# Design review: a minibinder for a Rhodobacterales STAS/SEC14 domain-containing protein

The target is a STAS/SEC14 domain-containing protein from Rhodobacterales.

Target sequence: MPATYRVLPQLNIVLVLFRGDITVDQNVETLLRYRSDALFDGGQHTLLDVMDCTFPEGFFAETARLANRLRSYHEARDPRARSSIFAPGKVNYGICKLYRDAVQAKMPYPVDVFRDPESALRYLDLDPADHRVRGLLGQVTQGFASN

Starting binder sequence: EDLRDEISRATREYFRRFLEEDDDFDEDEIERYVNLAVRFVDGLVDLFANGDDDLRDFLKRLERD

Predicted complex (target, then binder):
């Protein structure tokens, strides 16, 4: 049920997978664990996979606390590091677009939301036709399929 | 506060039209997701917006889509 992450230094990214009902605590715990990971690099781009998750009512009620809890994570990132949100489902795509629009009004870090995996990878400067990137794409698909 | 109300109404209208583009959602689902989207936006605006200019920028983004 929890969010998980996998650092792929050879691609200069971290893959963050959200599954099931997301809570603010799970989100914060996962990103802070990544920040403390030995492979953490503030220049790493982030691929956020929200294909198989839901945003329960309790998560929305706690939204205002999210930024304060993630301050140390955001402070450790290079401001040029991009975040790509992969949301092929319609509801999650719409919710994540609202997040993007709100963040860009105040904290302009590079973030965008995509329904297709190729666009999500290109936003992170990854070539979807590259064999190593295809392995990453297979991990994203495999992560959905294996669980 | 009036601008916050405009954002809530614009979010509701946007997300409803967005969901109505598909035949996959019944009215109960649409209303539930629209209400969740409004609450989500209210929380994000509290968190990220700092004054009326930020709110107007967000409102413009909602109206373009």
């Amino acid at each position: 049920m929890p969010a998980t992450y996998r650092v792929l230094p050879q691609l200069n990214i971290v893959l963050v997978l959200f599954r099931g009902d997301i809570t603010v605590d799970q989100n914060v715990e996962t990103l802070l664990r990544y920040r403390s990971d030995a492979l953490f690099d503030g220049g790493q781009h982030t691929l956020l996979d929200v294909m198989d998750c839901t945003f329960p009512e309790g998560f929305f009620a706690e939204t205002a606390r999210l930024a304060n809890r993630l301050r140390s994570y955001h402070e450790a990132r290079d401001p040029r590091a991009r975040s790509s949100i992969f949301a092929p489902g319609k509801v999650n795509y719409g919710i994540c677009k609202l997040y993007r629009d709100a963040v860009q009004a105040k904290m302009p870090y590079p973030v965008d939301v995509f329904r297709d995996p190729e666009s999500a990878l290109r936003y992170l400067d990854l070539d979807p036709a590259d064999h190593r990137v295809r392995g990453l794409l297979g991990q994203v698909t495999q992560g959905f399929a294996s669980n | 506060e009036d601008l916050r109300d405009e954002i809530s109404r614009a979010t509701r209208e946007y997300f409803r039209r967005f969901l109505e583009e598909d035949d996959d959602f019944d009215e109960d689902e649409i209303e539930r997701y629209v209400n969740l989207a409004v609450r989500f936006v209210d929380g994000l605006v509290d968190l990220f917006a700092n004054g009326d200019d930020d709110l107007r920028d967000f409102l413009k983004r909602l109206e373009r889509d």

All structures and binding effects here, however plausible, are computed rather than measured.

## The face around target Lys90 and its neighbours

The first design changes binder Phe18 to Met and Val41 to Tyr. Phe18 lies against target Lys90, Tyr93 and Gly94, with a backbone hydrogen bond to Lys90, while Val41 touches target Leu98. Introduced together, the substitutions compromise predicted affinity, so the starting design remains the parent. Met18 no longer reaches Tyr93, Tyr41 finds no new partner, and binder Tyr14 loses its hydrogen bond to target Lys97. A flat ring may cover the surface at Gly94 better than a flexible chain, though either substitution could be responsible.

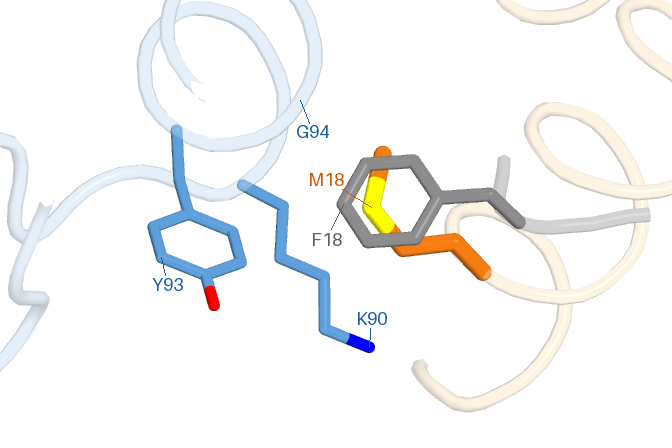
Phe18 to Met beside target Lys90, Tyr93 and Gly94, with the old side chain gray, the new one orange and target residues blue. Each close-up shows one of several predicted models, with close polar atoms joined by dashes; a bond that most other predictions lack is treated as absent in the text.

Next, binder Tyr14 goes to Gln and Asp22 to Tyr. Tyr14 hydrogen-bonds to target Lys97 and rests on Leu98, and Asp22, in a loop, forms a salt bridge with target Lys90. Under this pair, predicted affinity goes down. Gln14 only grazes Leu98, while Tyr22 stays against Lys90 and hydrogen-bonds to target Arg115. Lys90 gains a salt bridge to binder Asp24 but loses those to Glu21 and Asp22, along with the Phe18 backbone bond. The new polar contacts apparently do not repay these losses.

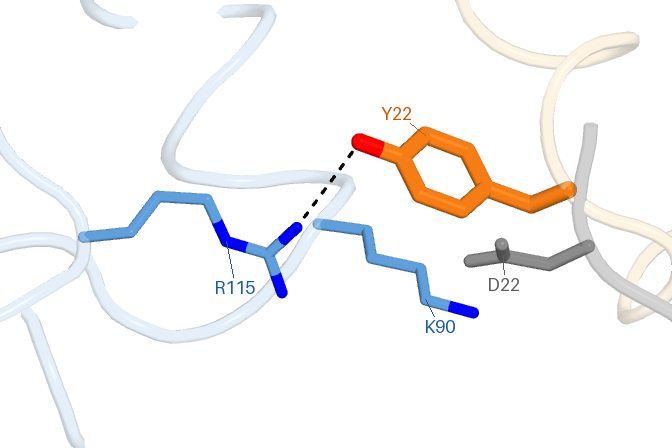
Asp22 to Tyr, with target Lys90 and Arg115.

## The central helix and the surface around target Ala102

Binder Arg39, on helix 2, lies against target Glu57 and forms a salt bridge with it. When Arg39 to Phe is modelled, binding holds, and the parent is kept. The ring still touches Glu57, so the charge pairing seems to add little, as is common for salt bridges exposed to water.

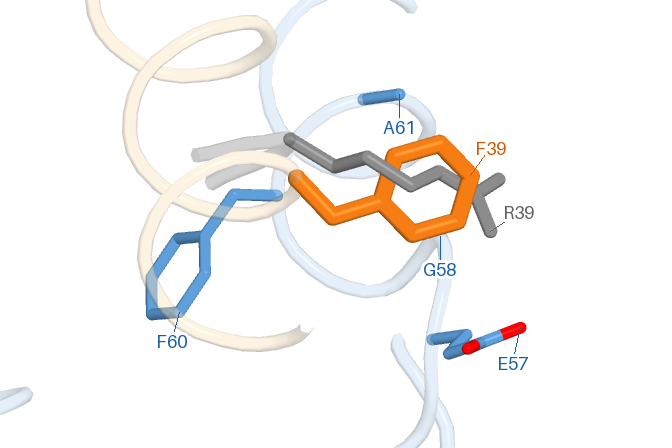
Arg39 to Phe, with target Glu57, Gly58, Phe60 and Ala61.

The following design combines binder Glu21 to Leu with Leu44 to Ala. Glu21 pairs with target Lys90, and Leu44 sits against target Tyr99 and Ala102. With both substitutions, predicted binding comes out weaker than for the parent. Leu21 hardly reaches Lys90, and Ala44 touches only target Phe60. Shortening the leucine probably leaves a hydrophobic space underfilled, although a salt bridge disappears at the same time.

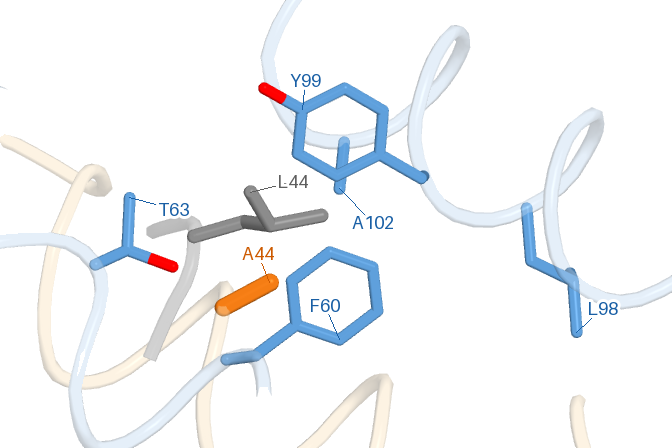
Leu44 to Ala, with target Phe60, Thr63, Leu98, Tyr99 and Ala102.

Binder Phe58, on helix 3, covers target Asp101 and Ala102. Binding under Phe58 to Leu is predicted to be preserved, and the parent stays. Leucine keeps both contacts, while binder Asp57 now meets target Ala105 and binder Arg61 settles against target Gln104. An aromatic ring appears unnecessary here.

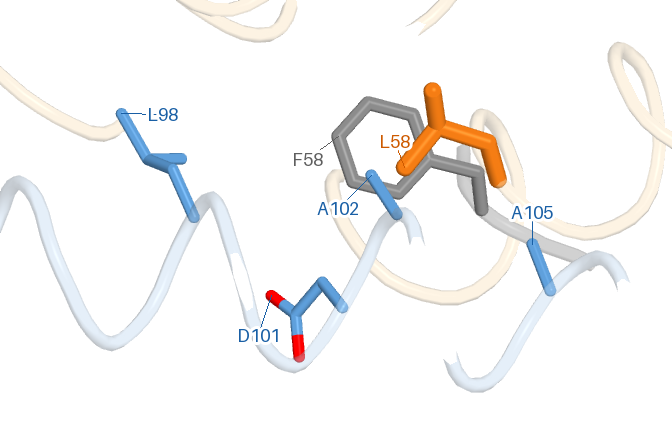
Phe58 to Leu, with target Leu98, Asp101, Ala102 and Ala105.

Another design changes binder Phe58 to Tyr and Glu21 to Asp, again involving the contacts with target Asp101, Ala102 and Lys90. Introduced into the binder, they give a computed affinity that is conserved, and neither is adopted. Tyr58 keeps the packing and adds a hydrogen bond to the backbone of target Leu98. The shorter Asp21 loses its salt bridge, and the bond from binder Tyr14 to target Lys97 also goes. Both may be dispensable, unless the new hydrogen bond offsets them.

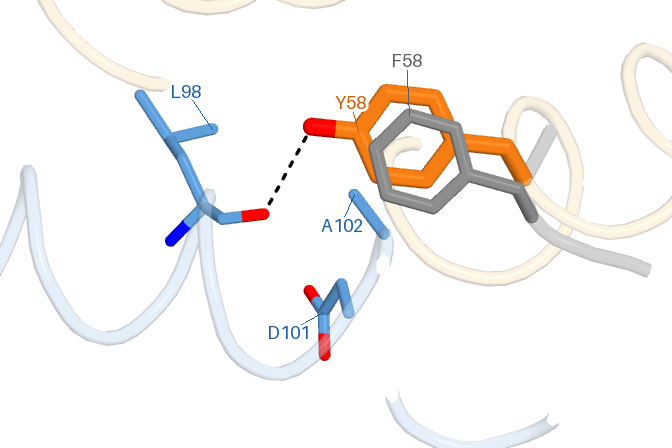
Phe58 to Tyr, with target Leu98, Asp101 and Ala102.

## Helix 1, the loop and the outer positions

Binder Phe15 to Tyr comes with Asp22 to Gln. Phe15 sits on target Gly94 and Leu98, and Asp22 pairs with target Lys90. Under these substitutions, predicted affinity goes down sharply. The binder cannot be placed reliably, so there are no new contacts to read. Burying a hydroxyl on a nonpolar surface could be costly, as could neutralizing a partner of Lys90. Both replacements of Asp22 occur in weaker designs, but neither is tested alone.

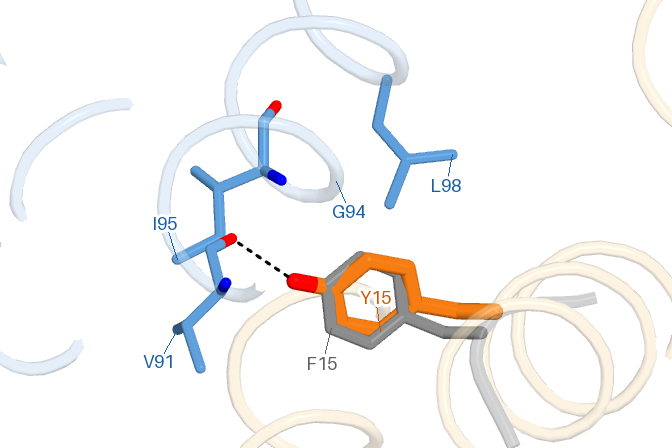
Phe15 to Tyr, with target Val91, Gly94, Ile95 and Leu98.

Binder Asp42 to Glu, on helix 2, and Asp57 to Thr, on helix 3, involve residues with no consistent target contact. When this pair is modelled, binding improves, and the design becomes the parent. Neither new residue holds a steady contact either, so the interface does not explain the gain. Aspartate is a poor helix former, and replacing it may steady the binder.

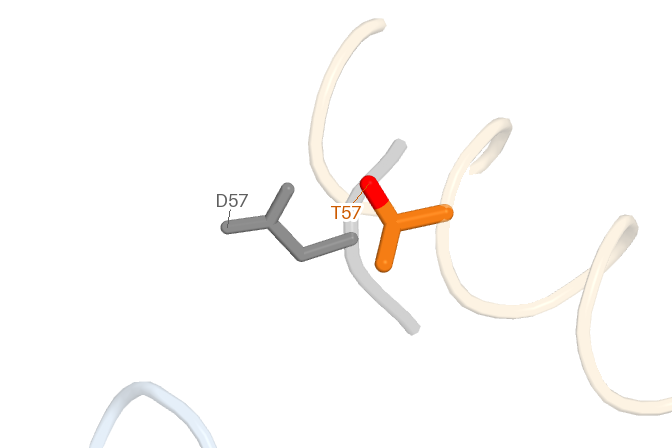
Asp57 to Thr, with no target residue near enough to be drawn.

Phe25, in the binder's loop, lies across target Lys90 and Val91. With Phe25 to Val, predicted binding comes out far weaker than for the parent. Valine makes no lasting contact, binder Glu21 loses its salt bridge to Lys90, and binder Leu36 leaves target Glu57. This single substitution suggests that the loop needs a large side chain to reach the target and hold its neighbours in position.

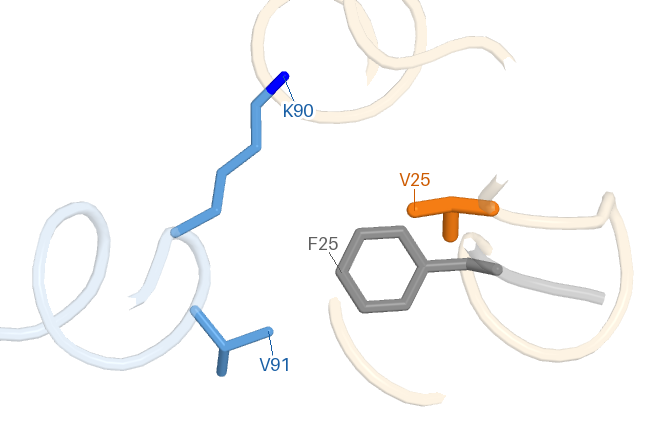
Phe25 to Val, with target Lys90 and Val91.

## From target Lys106 across to Phe60

Binder Asp54, on helix 3, forms a salt bridge with target Lys106. Binding under Asp54 to Phe is predicted to be improved, and this design is the new parent. The ring spreads over target Ala102, Ala105 and Lys106, and binder Phe48 gains contact with Ala102. Two alanines and the hydrocarbon stem of a lysine make a largely nonpolar patch, and covering it is probably worth more than the charge pair.

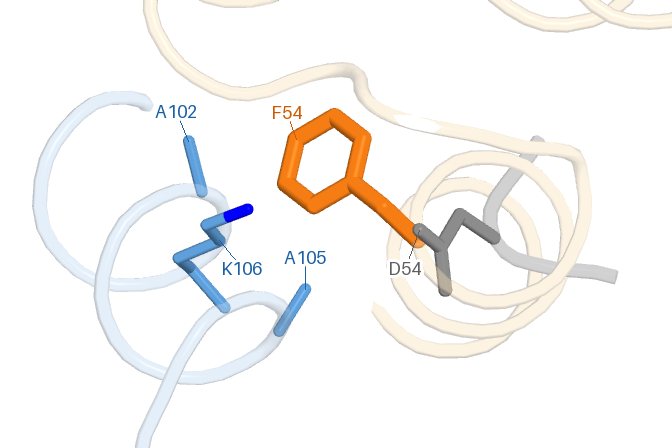
Asp54 to Phe, with target Ala102, Ala105 and Lys106.

Back on helix 2, binder Ala37 goes to Val and Arg39 to Tyr. Ala37 just brushes target Ile95 and Leu98, while Arg39 rests on target Glu57. Introduced together, they severely compromise predicted affinity. Val37 packs against Leu98, Tyr39 only skims Glu57 and target Phe60, and binder Phe15 loses target Ile95. Since phenylalanine is tolerated at 39, crowding by the branched valine is a reasonable suspect, though the tyrosine is not cleared.

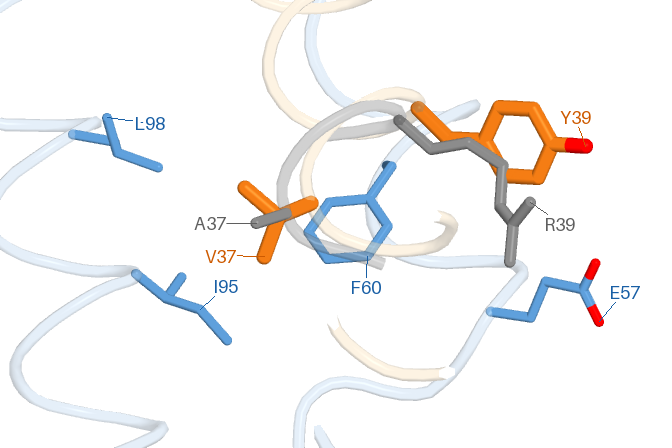
Arg39 to Tyr and Ala37 to Val, with target Glu57, Phe60, Ile95 and Leu98.

The next design pairs binder Phe40 to Ile with Arg61 to Lys. Phe40 nestles among target Phe55, Phe59, Phe60 and Ile95, while Arg61 touches target Asp101 and hydrogen-bonds to Gln104. Under this pair, predicted affinity holds steady, and the parent is unchanged. Ile40 keeps Phe60 and Ile95 and meets target Glu57. Lys61 lacks the hydrogen bond but lies along target Asp101, Gln104 and Ala105. Retaining hydrophobic bulk at 40 and a long cation at 61 seems sufficient.

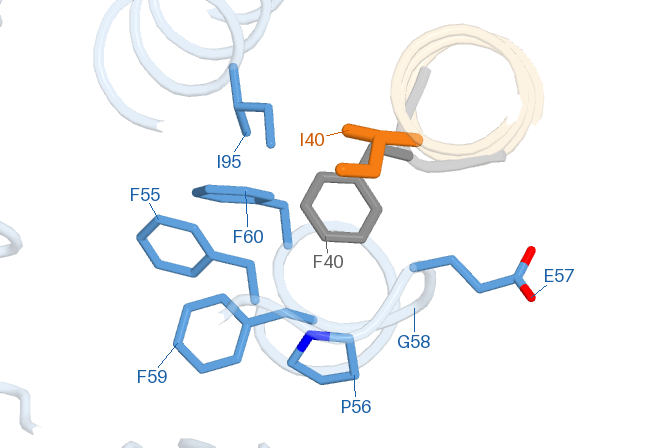
Phe40 to Ile, with target Phe55 through Phe60 and Ile95.

Binder Phe40 to Met is then combined with Phe58 to Trp, involving the same hydrophobic cluster and the contact with target Asp101 and Ala102. In the modelled complex, binding worsens greatly. Met40 retains only target Phe60 and Ile95, Trp58 retains only Ala102, and binder Leu44 and Phe48 both lose Ala102. As leucine and tyrosine are accepted at 58, tryptophan may be too bulky and wedge its neighbours away. The flexible methionine could also contribute.

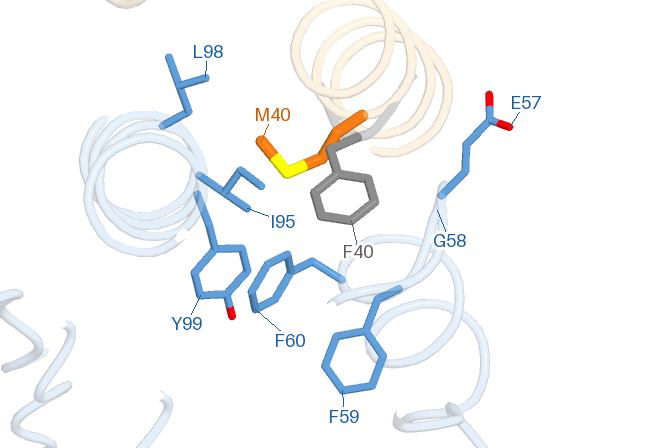
Phe40 to Met, with target Glu57 through Phe60, Ile95, Leu98 and Tyr99.

## The edges at target Ala64 and Ala105

Binder Leu47, late in helix 2, touches target Ala64. With Leu47 to Met, predicted binding comes out about equal to that of the parent, which is retained. Methionine also reaches target Thr63, while binder Phe40 loses target Phe59. This edge seems to accept either nonpolar shape.

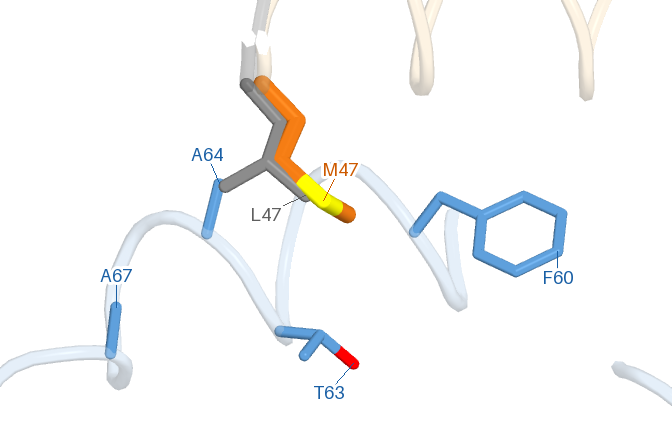
Leu47 to Met, with target Phe60, Thr63, Ala64 and Ala67.

The following design changes binder Asp46 to Glu and Thr57 to Arg. Asp46 has no stable contact, and in the current parent Thr57 touches target Ala105. Binding under these substitutions is predicted to be improved, and both are carried forward. Glu46 reaches target Ala64, Arg57 lies on Ala105 and hydrogen-bonds to its backbone, and binder Leu44 gains target Leu98. Longer reach and better helix propensity may both help, but the credit cannot be divided between the two.

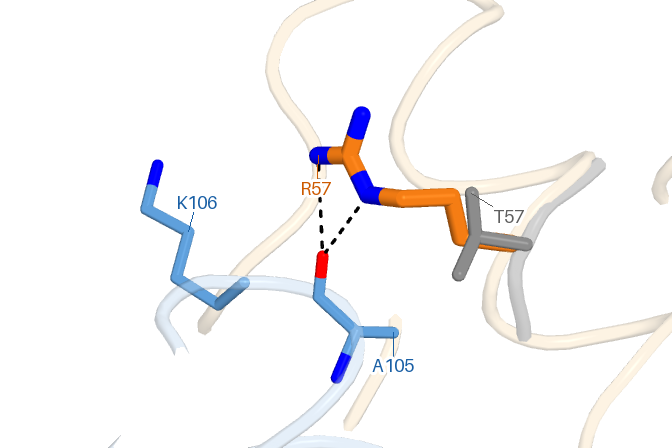
Thr57 to Arg, with target Ala105 and Lys106.

## Contacts at target Val91 and Gln104

Binder Tyr33 to Phe comes with Arg61 to Leu. Tyr33 rests on target Val91, while Arg61 runs along target Asp101, Gln104 and Ala105 and hydrogen-bonds to Gln104. Introduced into the binder, the pair gives a predicted affinity that is badly compromised. No dependable binding arrangement emerges, so any explanation is tentative. Leucine lacks the length and charge that arginine and lysine offer near Asp101, but the missing hydroxyl at 33 may matter too.

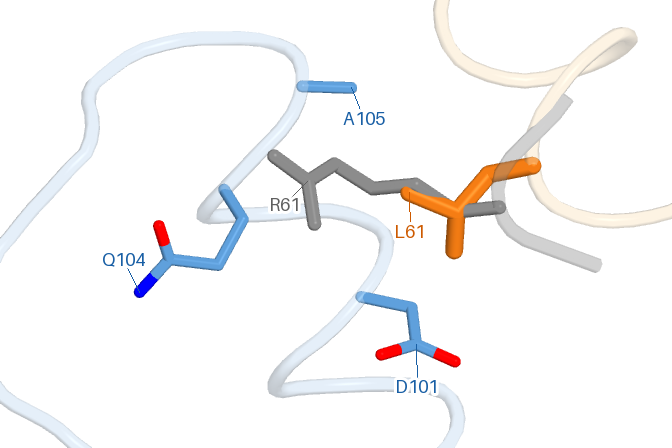
Arg61 to Leu, with target Asp101, Gln104 and Ala105.

Binder Arg61 to Leu is also combined with Leu62 to Ala, at a residue that makes only glancing contact with target Leu98 and Asp101. Under this pair, predicted affinity drops steeply, and the binder's placement is again uncertain. The substitution shared by the two designs points toward Leu61, although it never appears alone and Ala62 might loosen the binder's own packing.

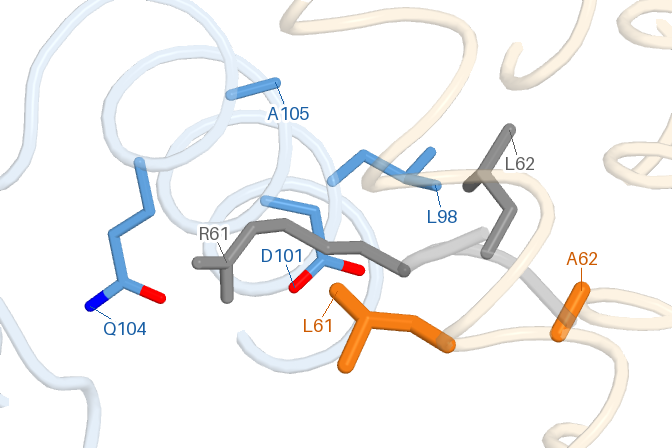
Arg61 to Leu and Leu62 to Ala, laid onto the parent's pose, with target Leu98, Asp101, Gln104 and Ala105.

Binder Tyr33 to Phe, at the contact with target Val91, is paired with Glu1 to Met, at a terminus with no steady target contact. When these are modelled, binding worsens, and the parent stands. Phe33 still touches Val91, but binder Glu21 loses its salt bridge to target Lys90. The contacts explain little, since that bridge seemed dispensable earlier. The tyrosine hydroxyl may support the binder's shape, though an effect of Met1 cannot be excluded.

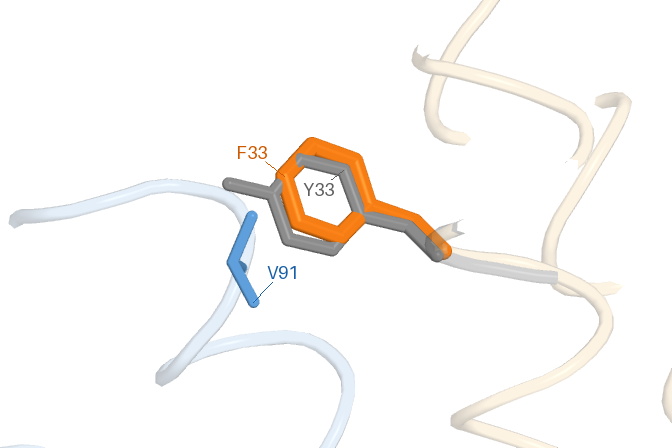
Tyr33 to Phe, with target Val91.

## What the target asks of a binder

The best design carries Asp42 to Glu, Asp46 to Glu, Asp54 to Phe and Asp57 to Arg, the last by way of Thr. Its predicted binding is far better than that of the starting design, and its interface is modelled with confidence.

Final binder sequence: EDLRDEISRATREYFRRFLEEDDDFDEDEIERYVNLAVRFVEGLVELFANGDDFLRRFLKRLERD

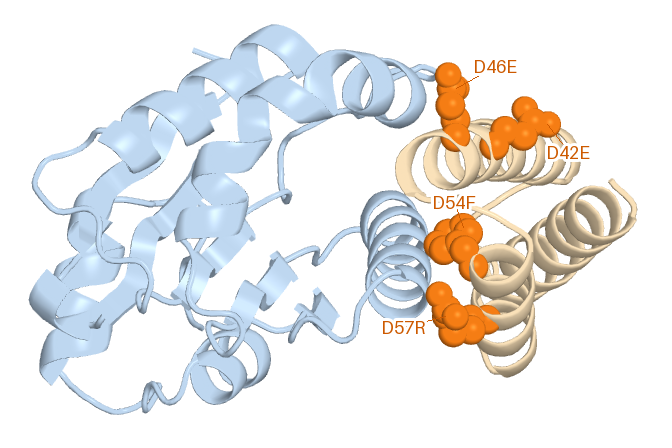
The final complex, with the target pale blue, the binder pale orange and side chains that differ from the start as orange spheres.

The predictions favor hydrophobic coverage of the target helix running from Lys90 to Lys106. At one end, keep binder Phe15 and Phe18 over target Gly94, Phe25 and Tyr33 at target Val91, and acidic Asp22 beside target Lys90. In the middle, binder positions 40 and 44 suit substantial nonpolar side chains against target Phe60, Ile95 and Tyr99. At the other end, binder Phe48 and Phe54 cover the surface around target Ala102 and Lys106. Phe54 and Phe25 have the clearest support, each resting on a single substitution.

At the rim, the predictions favor long side chains: binder Glu46 by target Ala64, Arg57 by target Ala105, and Arg or Lys at 61 by target Asp101. There is latitude at binder positions 39, 47 and 58, and the salt bridges from 39 and 54 appear expendable.

The predictions argue against shrinking binder Phe25. With less certainty, because these substitutions come in pairs, they also discourage Ala44, Leu61, Phe33 and added bulk such as Tyr15, Val37 or Trp58.